Mutating a minibinder against a Marinobacter restriction endonuclease

The starting design is an 83-residue minibinder that sets two helices against a restriction endonuclease from Marinobacter. All structures here are model-generated, and the effects on binding are predicted from them rather than measured.

Target: MNEHVYVPIEVALYKELLDRYPGAANSTIQSVIGDFLERTREDFVFEEKRGVYWDKIFLPNGTQIRTKYFNETLVGEIENERIVWRNEEYGSISQMVNTMRGNTSNNAWKVSEVRRPGDSVWYAADRLR

Starting design: GFSPFFRAIMAQIEKLLSFLISAAKANDPSAAEWYFGYLERFIRRRLEFFPGDPEFKRYLESRLRIATEVYREHLERMRRLAQ

In silico complex, binder last:
């Protein structure tokens, strides 16, 4: 069941809501707050610890690195200034990508895509260089 | 002053701005680009949601102007260093 809290709202603000949305002030409040939270969901992913560098490219904490290998998509992460995949930490992005691709030797810049916090799309790693 | 809600947003903006300034001072184009892009989007979203509070709007616009100038100066310095 839904739980509710009670919060104060300035009288002038609530009167404007009642005037504009008669019979729907409370549902309008719920919709606007829900929309705001959904549209800003990714705004607070960075941390005081910054991230790691891949050569000269800054990869903030929360960055995802993915590669496709034999129709499988494998996704590693930058977490707390560490390079992590399947609960294993790696010394470099290249080392992680080689491991993700079956312990093969790869040019990680050519076979990986990167998505930093706030990015709307995946970027080919070679395009960030 | 500002409400606790607005103060929390302001604290995040000030933190992001300090990271942008630090990256610019370090001549770090990748970090500066990311912090500026993130900060700009963060501020512009709040300008969309809170247009009716003129004092908060002025704060947001002021921070956006400062961030933009810091980043512009950074780009000019990077260009000069590349010569």
């Amino acid at each position: 069941m839904n739980e509710h809290v009670y919060v104060p709202i300035e009288v002038a603000l609530y009167k404007e809501l009642l005037d504009r949305y008669p019979g729907a002030a409370n549902s309008t409040i719920q919709s606007v707050i829900g929309d705001f939270l959904e549209r800003t969901r990714e705004d607070f992913v960075f941390e005081e610890k910054r991230g790691v560098y891949w050569d000269k490219i800054f990869l903030p904490n929360g960055t995802q690195i993915r590669t496709k290998y034999f129709n499988e998509t494998l996704v590693g992460e930058i977490e707390n200034e560490r390079i992590v995949w399947r609960n294993e930490e790696y010394g470099s992005i290249s080392q992680m990508v080689n491991t993700m691709r079956g312990n093969t030797s790869n040019n990680a810049w050519k076979v990986s895509e990167v998505r930093r916090p706030g990015d709307s799309v995946w970027y080919a790693a070679d395009r960030l260089r | 002053g500002f409400s606790p809600f607005f103060r929390a947003i302001m604290a995040q903006i000030e933190k992001l701005l300090s990271f942008l300034i630090s990256a610019a001072k370090a001549n770090d184009p990748s970090a500066a680009e990311w912090y500026f892009g993130y900060l700009e989007r963060f501020i512009r979203r709040r300008l969309e949601f809170f247009p009716g509070d003129p004092e908060f709007k002025r704060y947001l616009e002021s921070r956006l102007r400062i961030a933009t100038e810091v980043y512009r100066e950074h780009l000019e310095r990077m260009r000069r260093l590349a010569q």

The binder's second helix does most of the work. At one end, its S30, A31, W34 and Y35 gather around target I57, F58, P60, R116 and P117. Farther along, its Y38, F42, R45 and R46 converge on target D43, and its E48 and F49 meet target R39. The first helix contributes F5 against target F36, and L16 and F19 against target F46. This design is the initial parent sequence.

With L16M and F50P together, computed binding goes down. Binder L16 had rested against target F46, and loop residue F50 against target F36, but neither replacement keeps a steady contact. Binder Y38 also slips off target P117. Lost hydrophobic cover is a plausible cause, and both mutations are dropped.

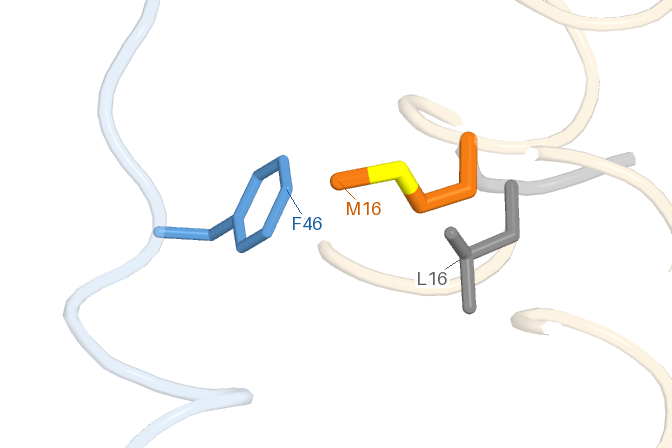
L16M beside target F46, with the old side chain in gray, the new one in orange and target residues in blue. Only one of the repeated predictions is pictured each time, with dashes for its possible hydrogen bonds; some don't hold up in repeat predictions, and the text doesn't count them.

The E48Q, F49W mutant is predicted to bind about as well as the parent, which stays in place. Neutralizing binder E48 removes its salt bridge to target R39. The tryptophan keeps target F36 and trades R39 for T40, while binder R41 gains a hydrogen bond to the backbone of target G118. Gains and losses may simply cancel.

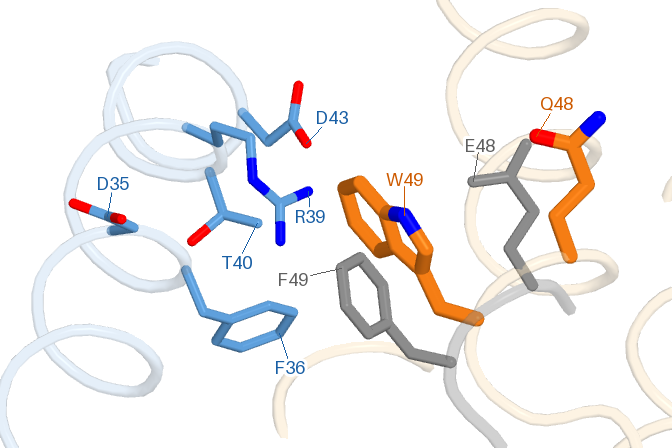
F49W and E48Q near target F36, R39 and T40.

Combining A26E, Y38F and R46Y is predicted to boost binding. The new glutamate forms a salt bridge with target R50, which the alanine could not. Without its hydroxyl, binder residue 38 gives up hydrogen bonds to the target backbone at E42, D43 and F44, but meets target F46 and stays against P117 and G118. Binder Y46 exchanges the arginine's salt bridge to target D43 for a hydrogen bond and lays its ring against target F36. Binder Q12 and K15 also gain hydrogen bonds, to the backbone of target D43 and E47 respectively. The credit cannot be divided, and all three mutations enter the parent sequence.

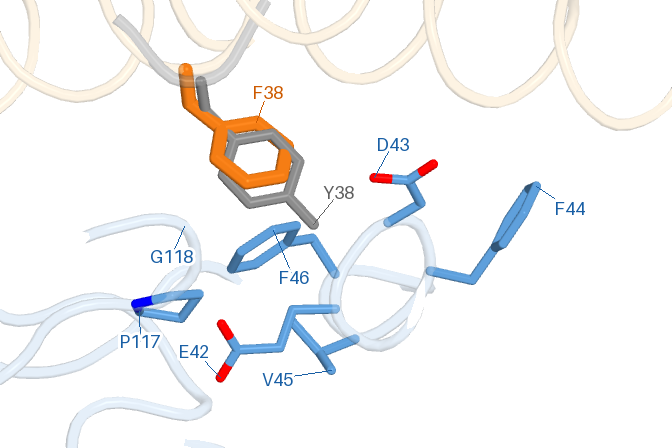
Y38F among target E42, D43, F44, F46, P117 and G118.

D28L with Y46Q is predicted to diminish binding sharply, and the mutant cannot be placed reliably on the target. In the parent, binder D28 hydrogen-bonds to target Y53, which a leucine side chain cannot do, and glutamine lacks the ring that binder Y46 sets against target F36. Either loss could matter, and neither mutation is kept.

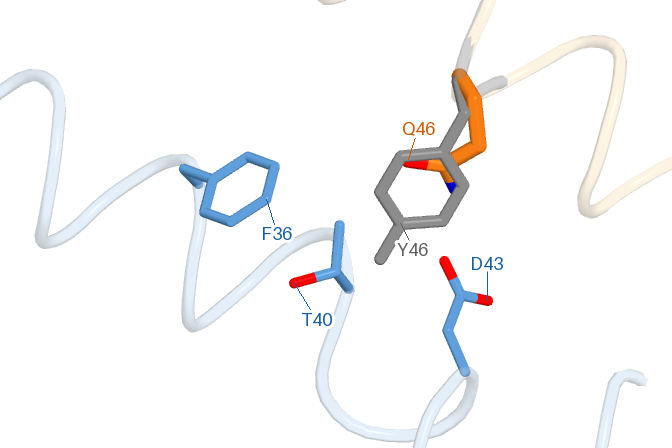
Y46Q with target F36, T40 and D43.

Computed binding goes down steeply for E26P, S30Q and F38Y, with no trustworthy arrangement of the complex. Proline removes the charge that paired with target R50 and may disturb the binder's first helix. Glutamine may be too long for the place where binder S30 touches target I57 and hydrogen-bonds to the F58 backbone. The restored tyrosine was tolerated in the starting design, so it seems unlikely to be the whole explanation. The parent stands.

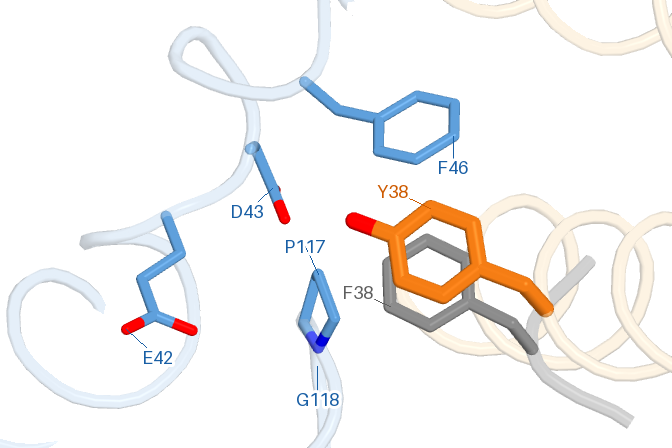
F38Y near target E42, D43, F46, P117 and G118.

A mutant carrying Y35W, F42R and R45S is predicted to bind much more weakly and is set aside. The tryptophan keeps target F58 and adds F46, and binder R42 forms a salt bridge with target D43. Serine, however, only grazes target R39, where binder R45 had lain against that residue, hydrogen-bonded to its backbone and paired with D43. Binder K15 also loses target E47. Supplying the positive charge from another position apparently does not compensate.

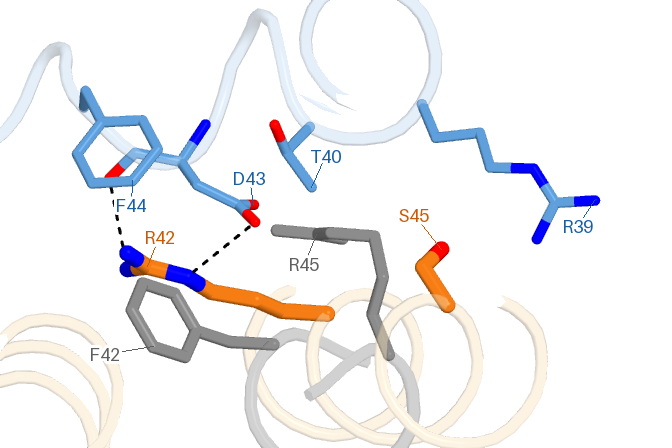
F42R and R45S facing target R39, T40, D43 and F44.

For F5Y, A31V and R45G, computed binding goes down a long way, and the binder's placement becomes uncertain. Glycine removes the arginine's contacts with target R39 and D43 and tends to destabilize helices. Valine may crowd target F58, which binder A31 touches, and tyrosine adds a polar group to the ring that met target F36. The causes cannot be separated, and none of these mutations is retained.

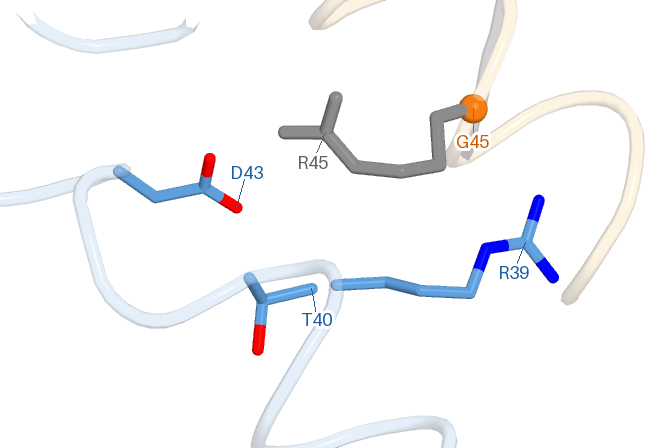
R45G near target R39, T40 and D43, with the mutant laid onto the parent's pose.

Pairing F38Y with Y46H is predicted to diminish binding. Binder Y38 recovers hydrogen bonds to the backbone of target E42 and D43 but leaves target F46. The smaller histidine merely brushes target F36, D43 and F44, without the tyrosine's hydrogen bond to D43. Regained backbone bonds do not appear to cover these losses, so the parent keeps F38 and Y46.

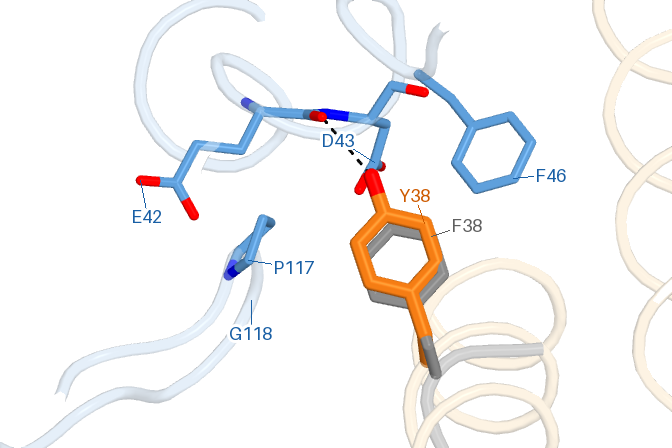
F38Y alongside target E42, D43, F46, P117 and G118.

F5I and F19H leave computed binding essentially unchanged. Isoleucine gives up the contact with target F36, while histidine lies against target R50, as binder F19 does in the parent. Binder K15 loses its hydrogen bond to the target E47 backbone. Neither phenylalanine seems indispensable, but the parent is kept.

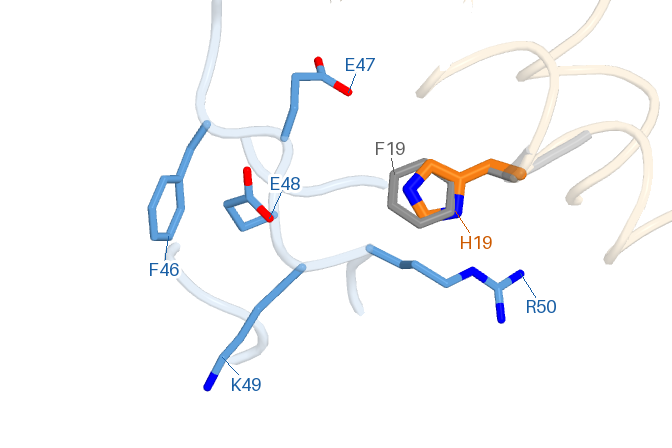
F19H beside target R50 and the stretch from F46 to K49.

The I9L, K15H mutant is predicted to bind more weakly. Leucine makes firmer contact with target F44 than the isoleucine did. Histidine, though, only skims target F46 and abandons target E47, which the long lysine had touched and hydrogen-bonded through the backbone. Binder Q12 and R45 lose their bonds to the target backbone too. These losses probably outweigh the gain, and the pair is discarded.

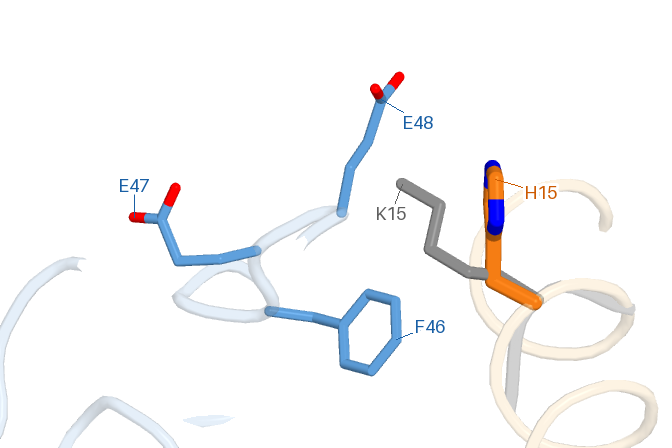
K15H near target F46, E47 and E48.

Computed binding goes up with Q12R and R41Q. Binder R12 stays against target F44, though without the glutamine's hydrogen bond to the D43 backbone, and binder position 41 hardly reaches target G118 before or after. Binder K15 shifts from target E47 to a salt bridge with target E48. An arginine near this acidic stretch may help, but the contacts do not clearly explain the gain. Both mutations join the parent sequence.

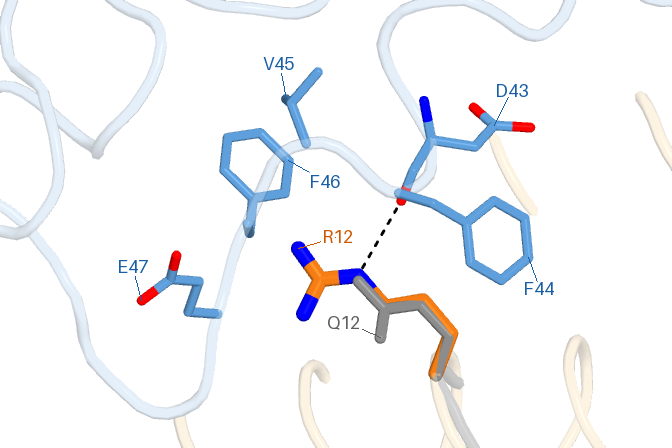
Q12R with target D43, F44, F46 and E47.

W34M with Y35M is predicted to diminish binding severely, leaving no dependable model of the complex. In the parent, binder W34 spans target F46, F58, P60, R116 and P117 and hydrogen-bonds to the P117 backbone, while binder Y35 adjoins F58. Flexible methionines probably cannot replace those broad rings, and they lack a side-chain hydrogen-bond donor. The parent is unchanged.

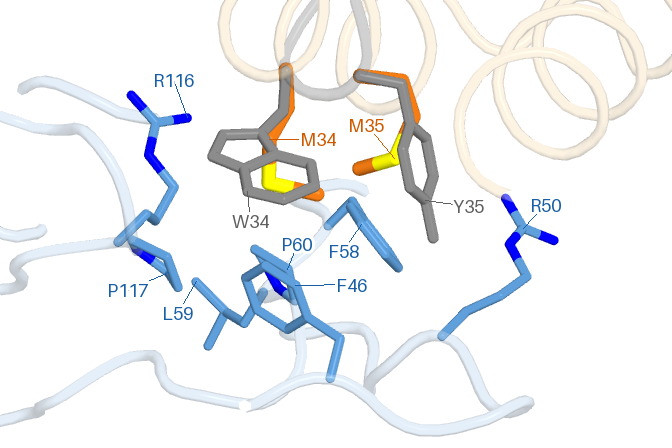
W34M and Y35M near target F46, F58, P60, R116 and P117, with the mutant laid onto the parent's pose.

With W34Y and F49H, the binder is predicted to bind far more weakly. Tyrosine preserves the hydrogen bond to target P117 but covers less surface, no longer nestling against F46 or P117. Histidine holds target F36 while losing R39 and T40, and the salt bridge from binder E48 to target R39 disappears. Smaller or more polar rings seem a poor fit, although either could be responsible, and both are rejected.

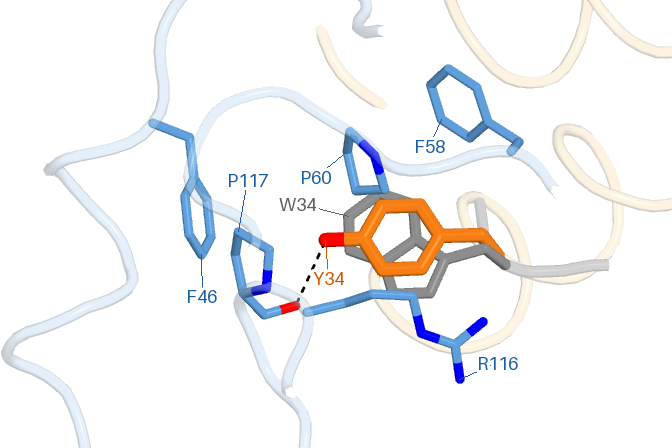
W34Y among target F46, F58, P60, R116 and P117.

Q41I, Y46L and F49V make computed binding go down substantially. Binder position 41 remains marginal to target G118. Leucine and valine make no lasting contact, whereas the binder's aromatic pair had covered target F36 and reached R39, T40 and D43. Binder F42 and R45 lose target D43 as well. Hydrophobicity without the reach of a ring seems insufficient here, and the parent is retained.

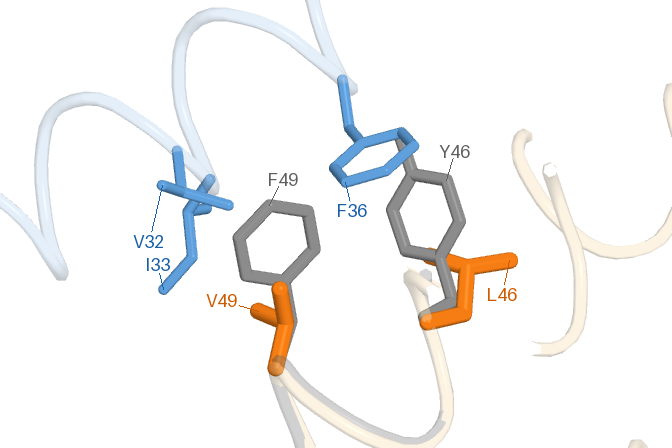
F49V and Y46L near target V32, I33 and F36, with the parent laid onto the mutant's pose.

The A8M, I13V mutant is predicted to bind more tightly. Methionine extends to target F44, with which the alanine had no steady contact, while binder position 13 stays off the interface. Binder Y46 settles closer against target D43, and binder W34 loses target F46. Added cover on F44 is the likeliest explanation, though it is not tested alone. Both mutations are carried forward.

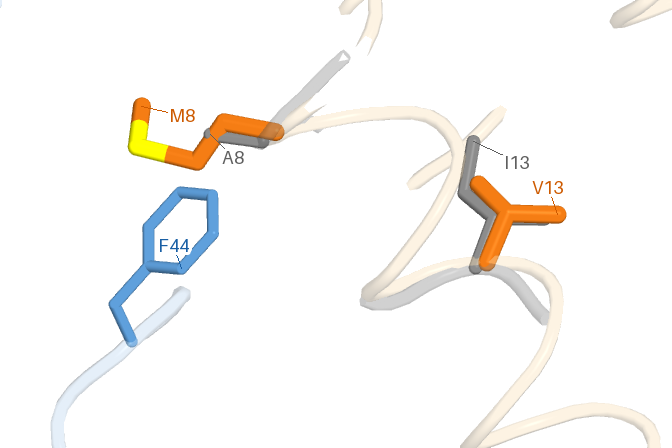
A8M and I13V with target F44.

D28E and F42P are predicted to diminish binding greatly, and no convincing binding position emerges. Glutamate keeps the charge of binder D28 but may overshoot its hydrogen bond to target Y53. Proline removes the ring lying against target D43 and probably kinks the binder's second helix. Neither is adopted.

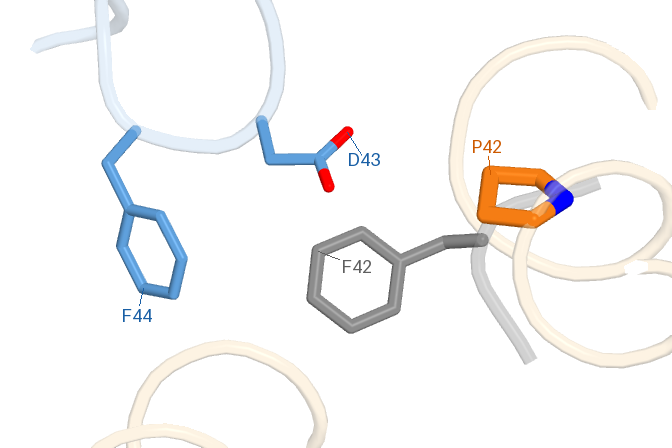
F42P near target D43 and F44, with the mutant laid onto the parent's pose.

The best design overall carries A8M, Q12R, I13V, A26E, Y38F, R41Q and R46Y. It has a confidently modelled interface and is predicted to bind much more tightly than the starting design.

Final design: GFSPFFRMIMARVEKLLSFLISAAKENDPSAAEWYFGFLEQFIRRYLEFFPGDPEFKRYLESRLRIATEVYREHLERMRRLAQ

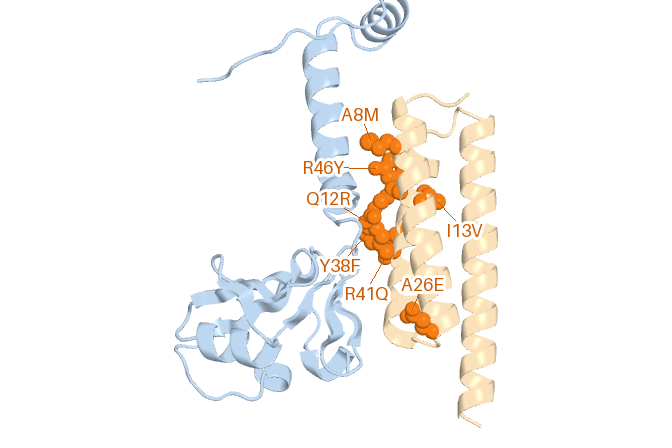
The final complex, with the target in pale blue, the binder in pale orange and side chains that differ from the start as orange spheres.

For this target, the predictions favor large aromatics along the binder's second helix: W34 against target F58, P60, R116 and P117, F38 against target P117 and G118, and Y46 and F49 over target F36 and T40. Target D43 is best served by binder R45 for charge, Y46 for a hydrogen bond and F42 for cover. On the first helix, the favored design puts long side chains, M8 and R12, against target F44, with binder K15 opposite target E48 and binder E26 opposite target R50. Binder D28, S30 and A31 are best kept short beside target Y53, I57 and F58, while binder positions 5 and 19 look more forgiving.

Since the mutations all come in groups, these individual preferences are inferences. The predictions argue against shrinking the aromatics at binder positions 34, 46 and 49, shortening K15 or R45, and putting proline or glycine into the contacting helices.